Interviewer: The target is a PadR-domain transcription regulator from Halobacteriales, and the binder is a nanobody.

Target: MLFDDEAFQFRESLVKQNLDEILLLLVAHRSADTHGKGLMTDLVTVFDTHLSPGTVYPRLHDLESDGYLDVQELVRTKEYQVAHTDALVERITAAMEQHLALGLFFRAALDDLD

Starting binder: EVQLVESGGGLVQPGGSLRLSCAASGFPIIFLTLSWVRQAPGKGLEWIGTISIVGTTYYNPSLKSLVTISRDNSKNTLYLQMNSLRAEDTATYYCAASPAGVVTSDPGLLRYWGQGTTVTVSS

Structure prediction before any mutation:
């Protein structure tokens, strides 16, 4: 779908609501330097979204605690990697299905309003 | 930080074809919207086209029949195929990247830029 470039920007609230899934994907596709500062830079690159460490790091902690990420502690930083690719795929698929279903709900409502 | 480097420019005869490459590093292009823009000598920037993260292409209507944009995510590379080249296609060609979902024909809104590769069409 083509958007008017002056009208479209990702909303920070949408990125925050999906932050776990976004972080997992960013970790999965990095080849190196998968630390928190790098991931915050990635959020700017992909979504133009400037989130604080206080928003991002708790999600990384919970993802590690829940078994989605492994953490290696280095001298001055933590590096992350995906623990289980099948769990990642399952989680991303579920998120995708939720957003598509909600989009279809809105589309049907708009068709009715016409 | 994503870095973009164009290559494949050079001298080509009128009527010829040329394929430009844009190698990306520092970030996977699978998450980025990618564009080609050109600047003829003494002229402003002209948007050529854009390819979305899912591979949908959008072209400047005046150039649509002459160009094809493609991406190879496994090689982290963007391509521009140009056919039936004419002297007016002489320009510096730039690749550019934008956040996912951002498709624009305005070069001023493109976020990350390569240094450009020069194409000269001359007999």
């Amino acid at each position: 779908m083509l958007f008017d470039d002056e009208a479209f920007q990702f909303r920070e609230s949408l990125v925050k609501q999906n932050l776990d899934e976004i972080l997992l994907l960013l970790v999965a596709h990095r080849s190196a330097d998968t630390h928190g500062k790098g991931l915050m830079t990635d959020l700017v690159t992909v979504f133009d979204t400037h989130l604080s460490p206080g928003t991002v790091y708790p999600r990384l902690h919970d993802l590690e605690s829940d078994g989605y990420l492994d953490v290696q502690e280095l001298v001055r930083t933590k590096e992350y990697q995906v623990a289980h690719t099948d769990a990642l795929v399952e989680r991303i698929t579920a998120a995708m299905e939720q957003h598509l279903a909600l989009g279809l709900f809105f589309r049907a409502a708009l068709d009715d309003l016409d | 930080e994503v870095q973009l480097v164009e290559s494949g420019g050079g001298l080509v005869q009128p009527g010829g074809s040329l394929r430009l490459s844009c190698a990306a590093s520092g970030f996977p292009i699978i998450f980025l919207t990618l564009s080609w823009v050109r600047q003829a000598p003494g002229k402003g920037l002209e948007w050529i086209g854009t390819i979305s993260i899912v591979g949908t292409t959008y072209y400047n209507p005046s150039l649509k029949s002459l160009v094809t944009i493609s991406r190879d995510n496994s090689k982290n590379t963007l391509y521009l195929q140009m056919n039936s080249l004419r002297a007016e296609d002489t320009a510096t060609y730039y690749c550019a990247a934008s956040p996912a979902g951002v498709v624009t024909s305005d070069p001023g809104l493109l976020r990350y830029w390569g240094q450009g590769t020069t194409v000269t069409v001359s007999s």

Where do they meet?

Designer: At a site combining helices with loops rich in phenylalanines and acidic residues. All structures and binding changes here are computed, not measured. Numbering runs sequentially along each chain.

Interviewer: How would binding shift if the binder took on P99F?

Designer: It would likely weaken. In CDR3, proline rests against target F47. Phenylalanine touches target V46 and D48 instead, and binder L32 loses target T45, suggesting that the larger ring fits poorly.

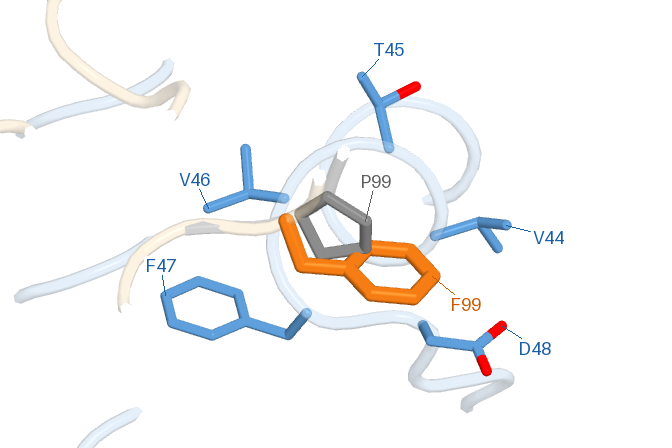
P99F beside target V46, F47 and D48, with the old side chain gray, the new orange and target residues blue. Here and below, any dashes link polar atoms that lie close in one sampled model; the text counts only contacts that most of the models share.

Interviewer: Might G101F be expected to bind more poorly?

Designer: No; it should bind better. This CDR3 glycine only grazes target F3, F8 and F10. Phenylalanine nestles against them, probably burying their hydrophobic faces. This design becomes the running best.

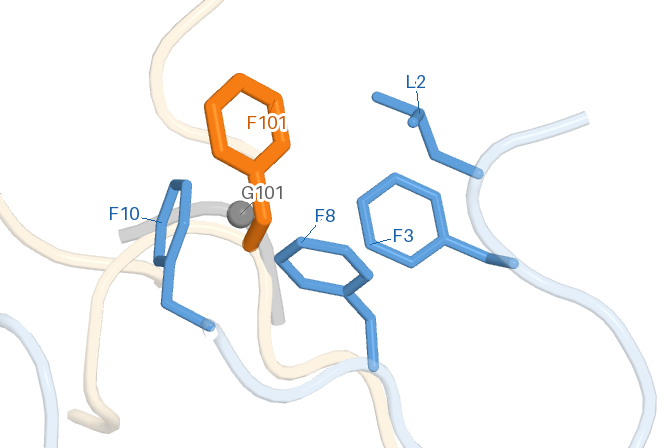
G101F among target F3, F8 and F10.

Interviewer: Were the binder to carry P99K/F101L/V103L/R111N, how would it fare?

Designer: Likely far worse than the running best. The binder shifts, and L101 retains only F10 of the target's aromatic cluster. Binder K99 gains a salt bridge to target D48 while R111's is lost. No single substitution can be blamed.

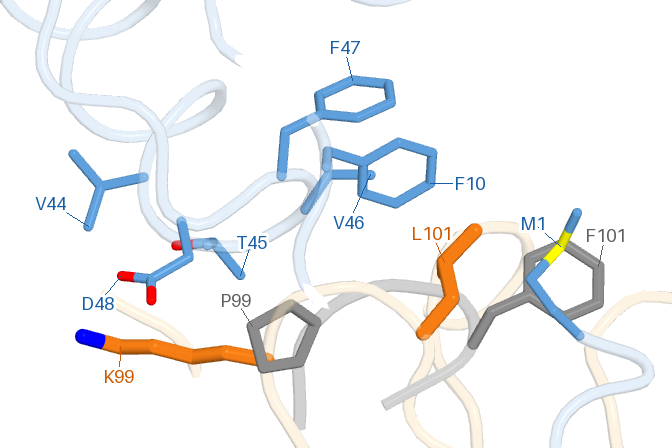
P99K/F101L near target F10 and D48.

Interviewer: How would binding change with I30L/A100P/F101G/V102G?

Designer: It would likely weaken. Glycine gives up F101's aromatic packing, and proline, lacking an amide hydrogen, loses A100's backbone hydrogen bond to target V46. New contacts elsewhere apparently don't compensate.

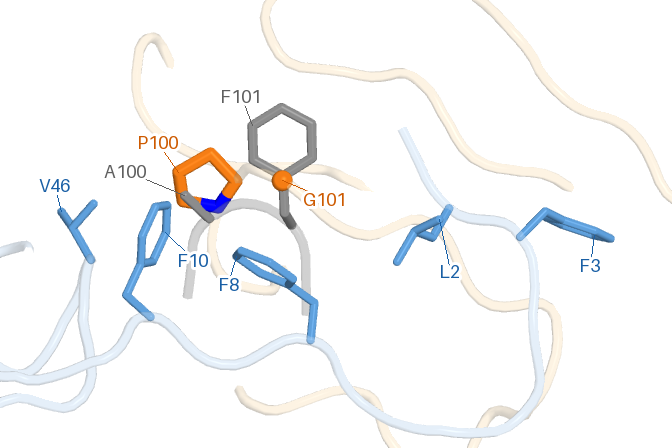
A100P/F101G near target F3, F8, F10 and V46.

Interviewer: Might F31M/Y58W/P99K/V103M bind more poorly?

Designer: Yes, much poorer binding is expected. The substitutions replace CDR1's F31, which lies against target L26, H29 and V46, as well as P99. No reliable placement emerges, so the new contacts are unknown.

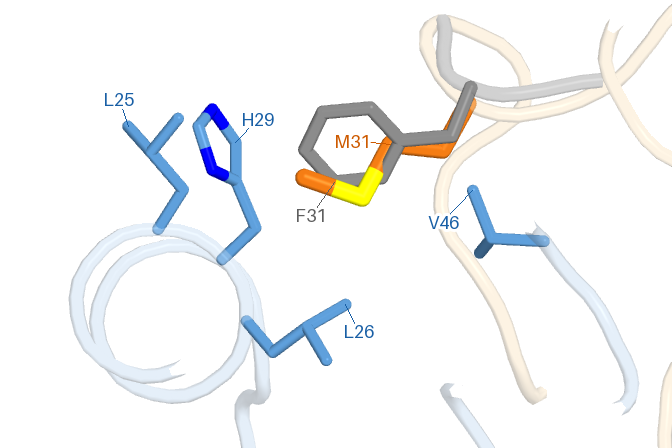
F31M with target L26, H29 and V46.

Interviewer: How would P99I fare against the running best?

Designer: Likely far worse. Isoleucine trades target V46 and F47 for D48, and binder F101 leaves target F3 and F8. Proline's rigidity may hold CDR3 in the shape that positions F101.

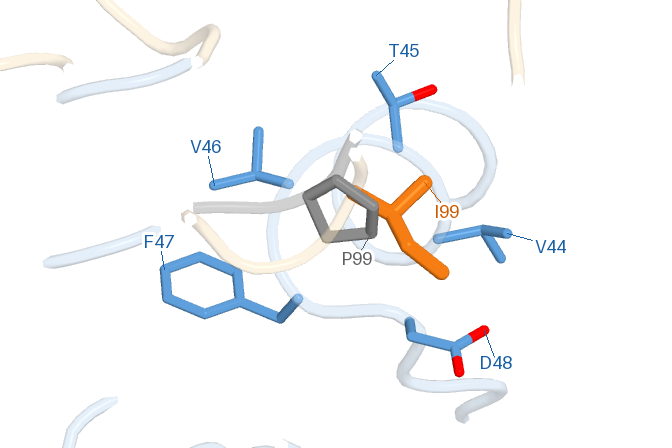
P99I beside target V46, F47 and D48.

Interviewer: What would Y112L do to binding?

Designer: Probably little. This CDR3 tyrosine touches and hydrogen-bonds to target T45, while leucine makes no lasting contact, so that interaction seems dispensable. Tyrosine stays.

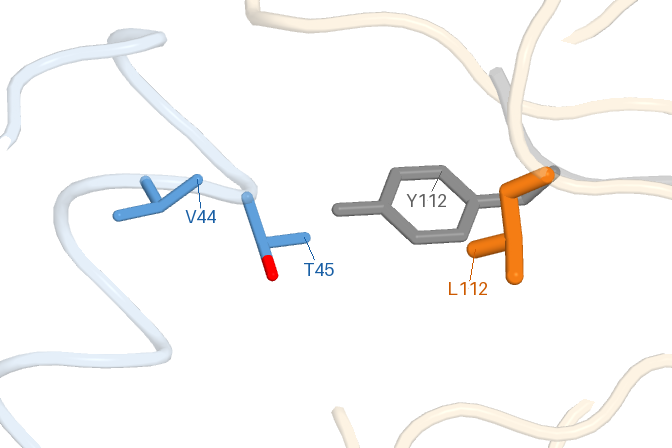
Y112L near target V44 and T45.

Interviewer: Might I30T bind more poorly?

Designer: No; binding should be similar. The smaller, polar threonine loses this CDR1 position's contact with target H29, which apparently contributes little. The substitution isn't kept.

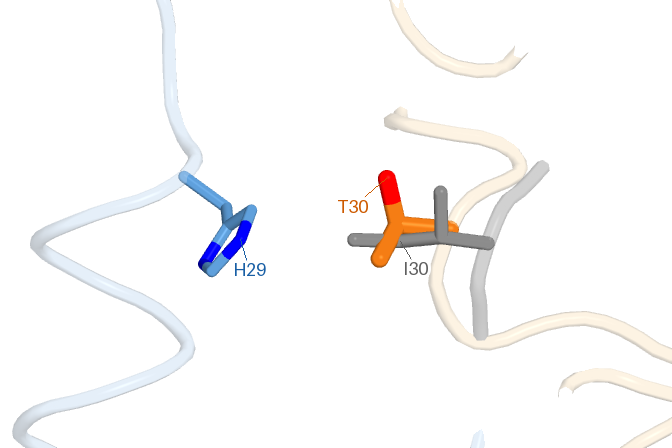
I30T near target H29.

Interviewer: Were the binder to carry Y58V/F101I/V103L/R111L, how would it compare?

Designer: Likely far worse. It lacks both F101's ring and the R111 charge that paired with target D48. Either loss could matter, but the modelled complex is too uncertain to say.

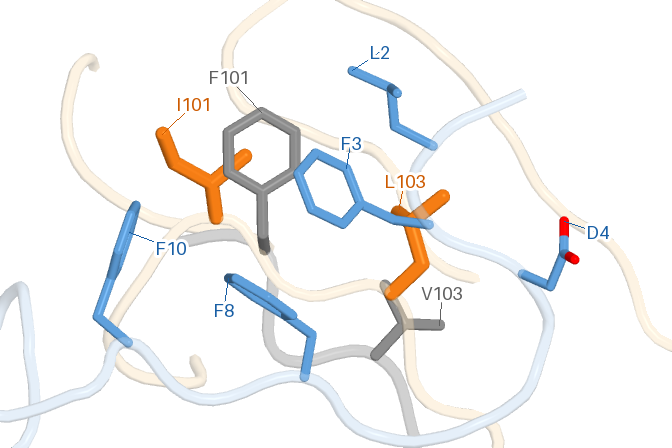
F101I/V103L with target F3, D4, F8 and F10.

Interviewer: How would binding shift with A100V?

Designer: It would likely weaken. Valine keeps the backbone hydrogen bond to target V46 and adds packing against target F10, V46 and F47. Binder Y112 loses its hydrogen bond, but that seemed dispensable, so the contacts don't explain this result.

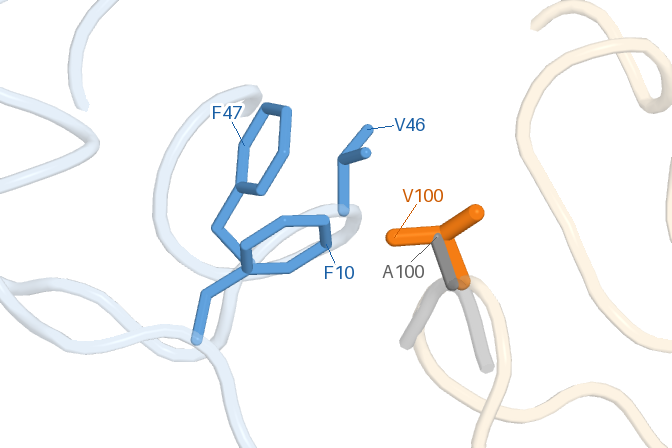
A100V beside target F10, V46 and F47.

Interviewer: Might F101T bind more poorly?

Designer: Yes, far poorer binding is expected. Threonine still reaches target F8 and F10 but loses F3. A small polar side chain probably cannot cover this hydrophobic cluster as a ring does.

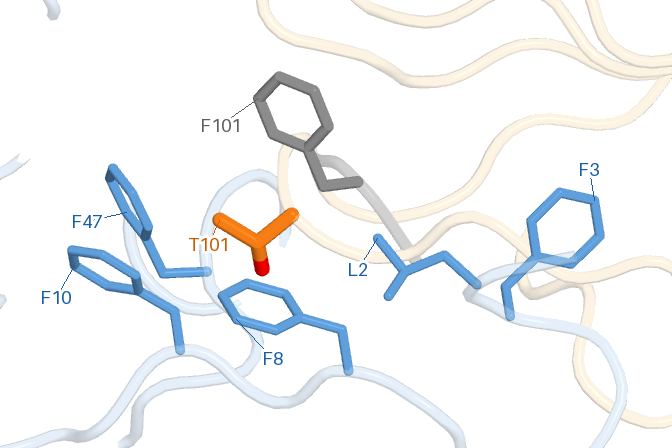
F101T among target F3, F8 and F10.

Interviewer: How would a design with P28Y/F31M/Y58W/P99W fare?

Designer: Likely far worse than the running best. Binder F31 and P99, which both met target V46, are again replaced together. With no dependable arrangement predicted, the cause remains unclear.

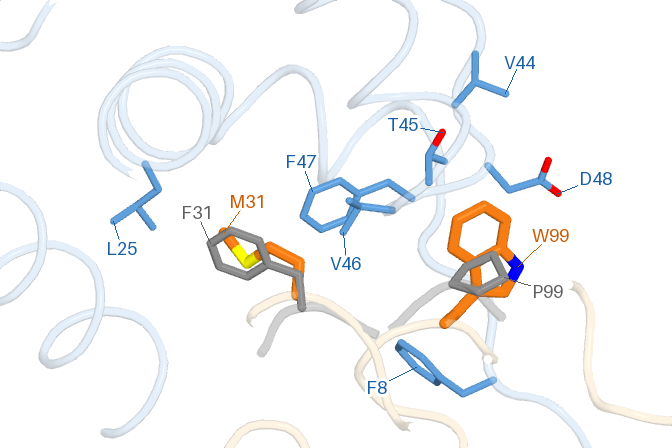
F31M/P99W with target L25, V46 and F47.

Interviewer: How would binding respond to F27Y/Y58L/F101M/V102L?

Designer: It would likely weaken. Binder Y27 and M101 keep their predecessors' partners, L58 loses a faint touch on target F3, and L102 gains target A7. Methionine may match the aromatic cluster less well than a flat ring, but this design doesn't isolate that.

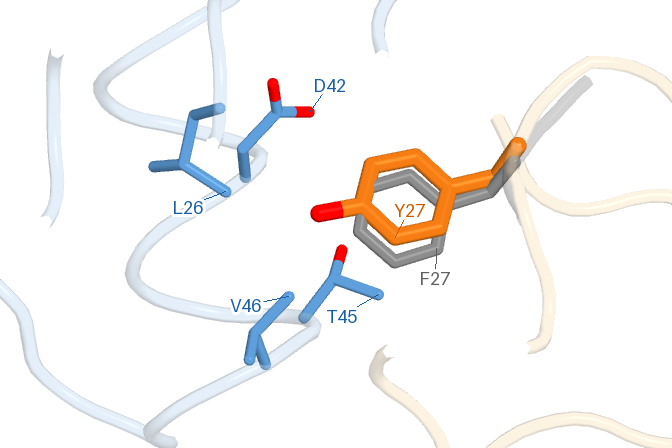
F27Y beside target D42, T45 and V46.

Interviewer: Might P28Q/I30H/L32Y/V102M bind more poorly?

Designer: Yes, it should bind much more poorly. In CDR1, I30 met target H29 and L32 met target T45. More polar or bulkier replacements might disturb that loop's fit, though the binder can't be placed reliably.

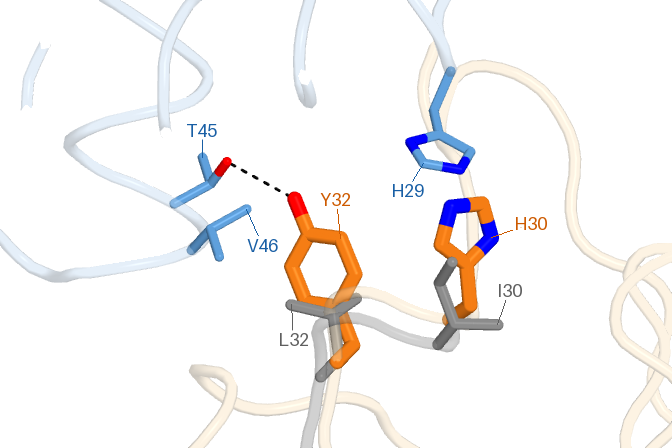
I30H/L32Y with target H29, T45 and V46.

Interviewer: Were the binder to carry V102R, how would it fare?

Designer: Likely better than the running best. This CDR3 valine only brushes target F8. Arginine forms a salt bridge with target D48, hydrogen-bonds to target Q9 and the F8 backbone, and leans on target A7. Its length and charge seem to suit the cluster's polar border. It carries forward.

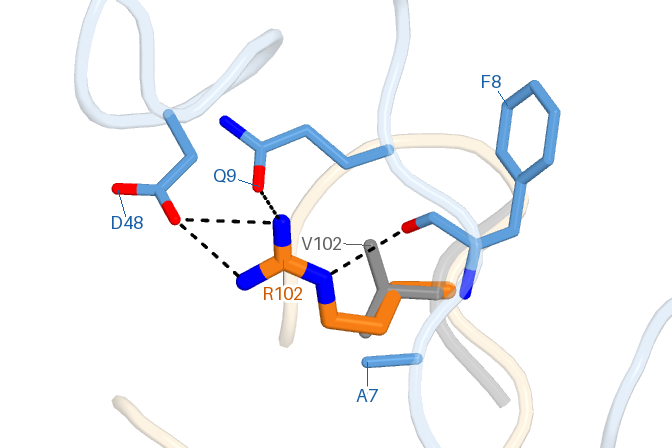
V102R beside target A7, F8, Q9 and D48.

Interviewer: How would binding shift with F27L/S52N/I53P/S105R?

Designer: It would probably strengthen. In CDR3, S105 scarcely reached target D5, whereas R105 forms salt bridges with target D4 and E6. CDR1's L27 retains target D42, T45 and V46. In CDR2, N52 skims target F3, P53 has no stable partner, and Y58 gains a hydrogen bond to that F3's backbone. Charge pairing is a plausible cause, though not isolated. All four substitutions are kept.

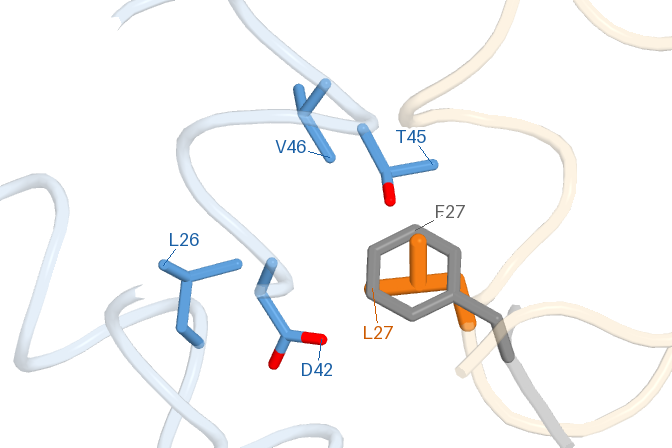
F27L beside target D42, T45 and V46.

Interviewer: Might N52I bind more poorly?

Designer: No; binding should be similar. Isoleucine sits more fully against target F3, but the added hydrophobic contact brings no evident benefit. Asparagine stays.

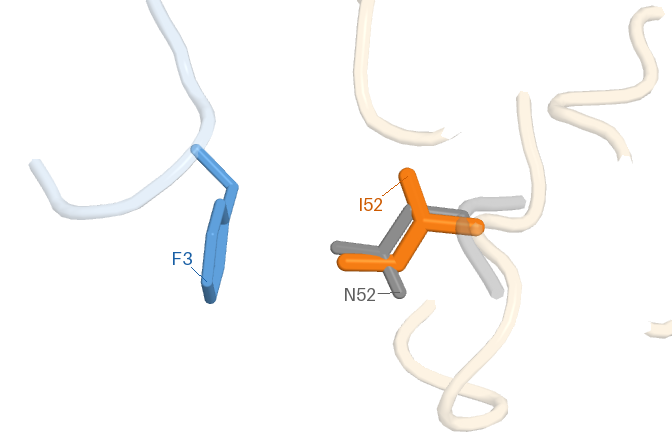
N52I beside target F3.

Interviewer: How would P28L/P99T/V103W/R105H compare with the running best?

Designer: Likely worse. Histidine, mostly uncharged, replaces the salt bridges to target D4 and E6 with a hydrogen bond to E6. Binder Y58 and R102 also lose their hydrogen bonds to the target's backbone. Losing both charge and proline's rigidity may contribute.

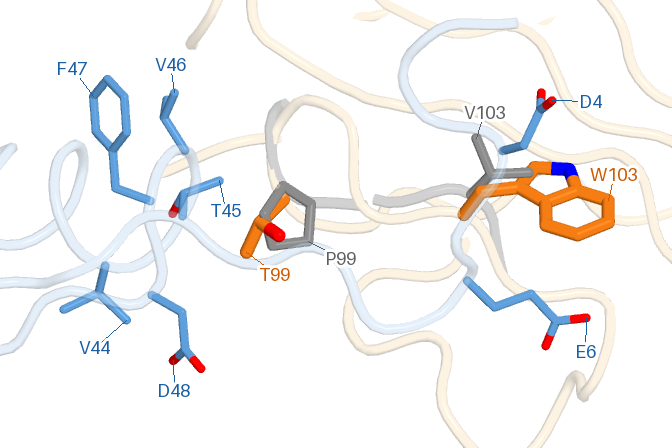
P99T/V103W near target D4, E6, F47 and D48.

Interviewer: What would L27Y/F31A/R111Q/Y112I do to binding?

Designer: It would likely weaken greatly. Alanine keeps target V46 but cannot reach L25, L26 or H29, and glutamine loses the salt bridge to target D48. These losses may outweigh binder Y27's new hydrogen bond to target D42.

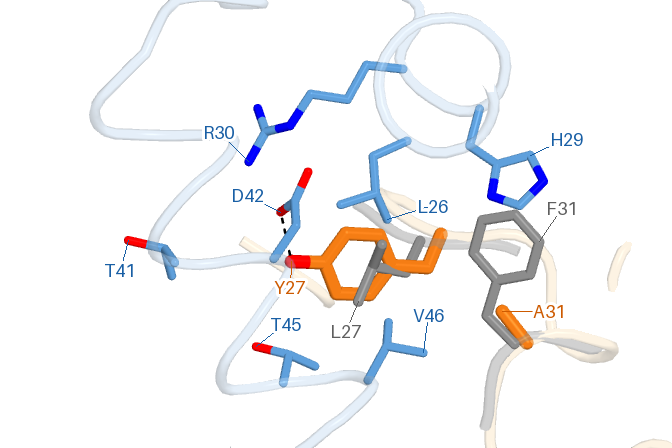
L27Y/F31A near target L26, H29, D42 and V46.

Interviewer: Which design comes out best overall?

Designer: The one carrying F27L/S52N/I53P/G101F/V102R/S105R. It is predicted to bind far better than the start, with a confidently modelled interface.

Final binder: EVQLVESGGGLVQPGGSLRLSCAASGLPIIFLTLSWVRQAPGKGLEWIGTINPVGTTYYNPSLKSLVTISRDNSKNTLYLQMNSLRAEDTATYYCAASPAFRVTRDPGLLRYWGQGTTVTVSS

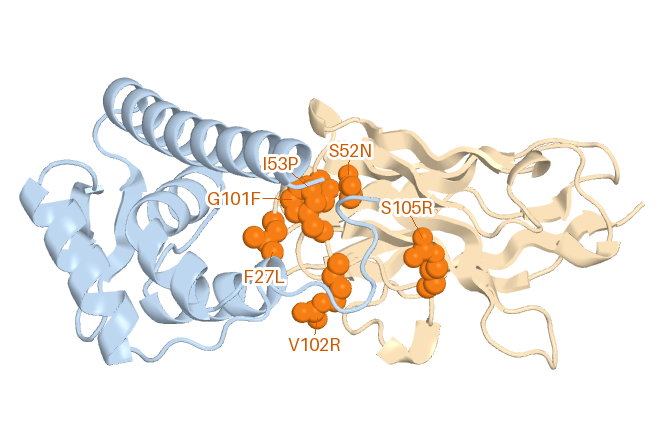
The final complex, with the target pale blue, the binder pale orange and substituted side chains as orange spheres.

Interviewer: What does this target want from a binder?

Designer: The predictions favor a hydrophobic center bordered by positive charge. The clearest preferences, each from single substitutions, lie in CDR3: phenylalanine at 101 against target F3, F8 and F10, proline at 99 beside target F47, and arginine at 102 reaching target Q9 and D48. At binder position 100, whose backbone bonds to target V46, alanine is favored over valine.

Support is less direct for binder F31 against the helical surface, R105 beside target D4 and E6, and R111 beside target D48, since these changed only in combinations. Binder positions 30, 52 and 112 each tolerate a substitution. The predictions argue against bulk at binder positions 99 and 100, giving up the rings at 31 and 101, and removing the positive charges that face the target's acidic residues.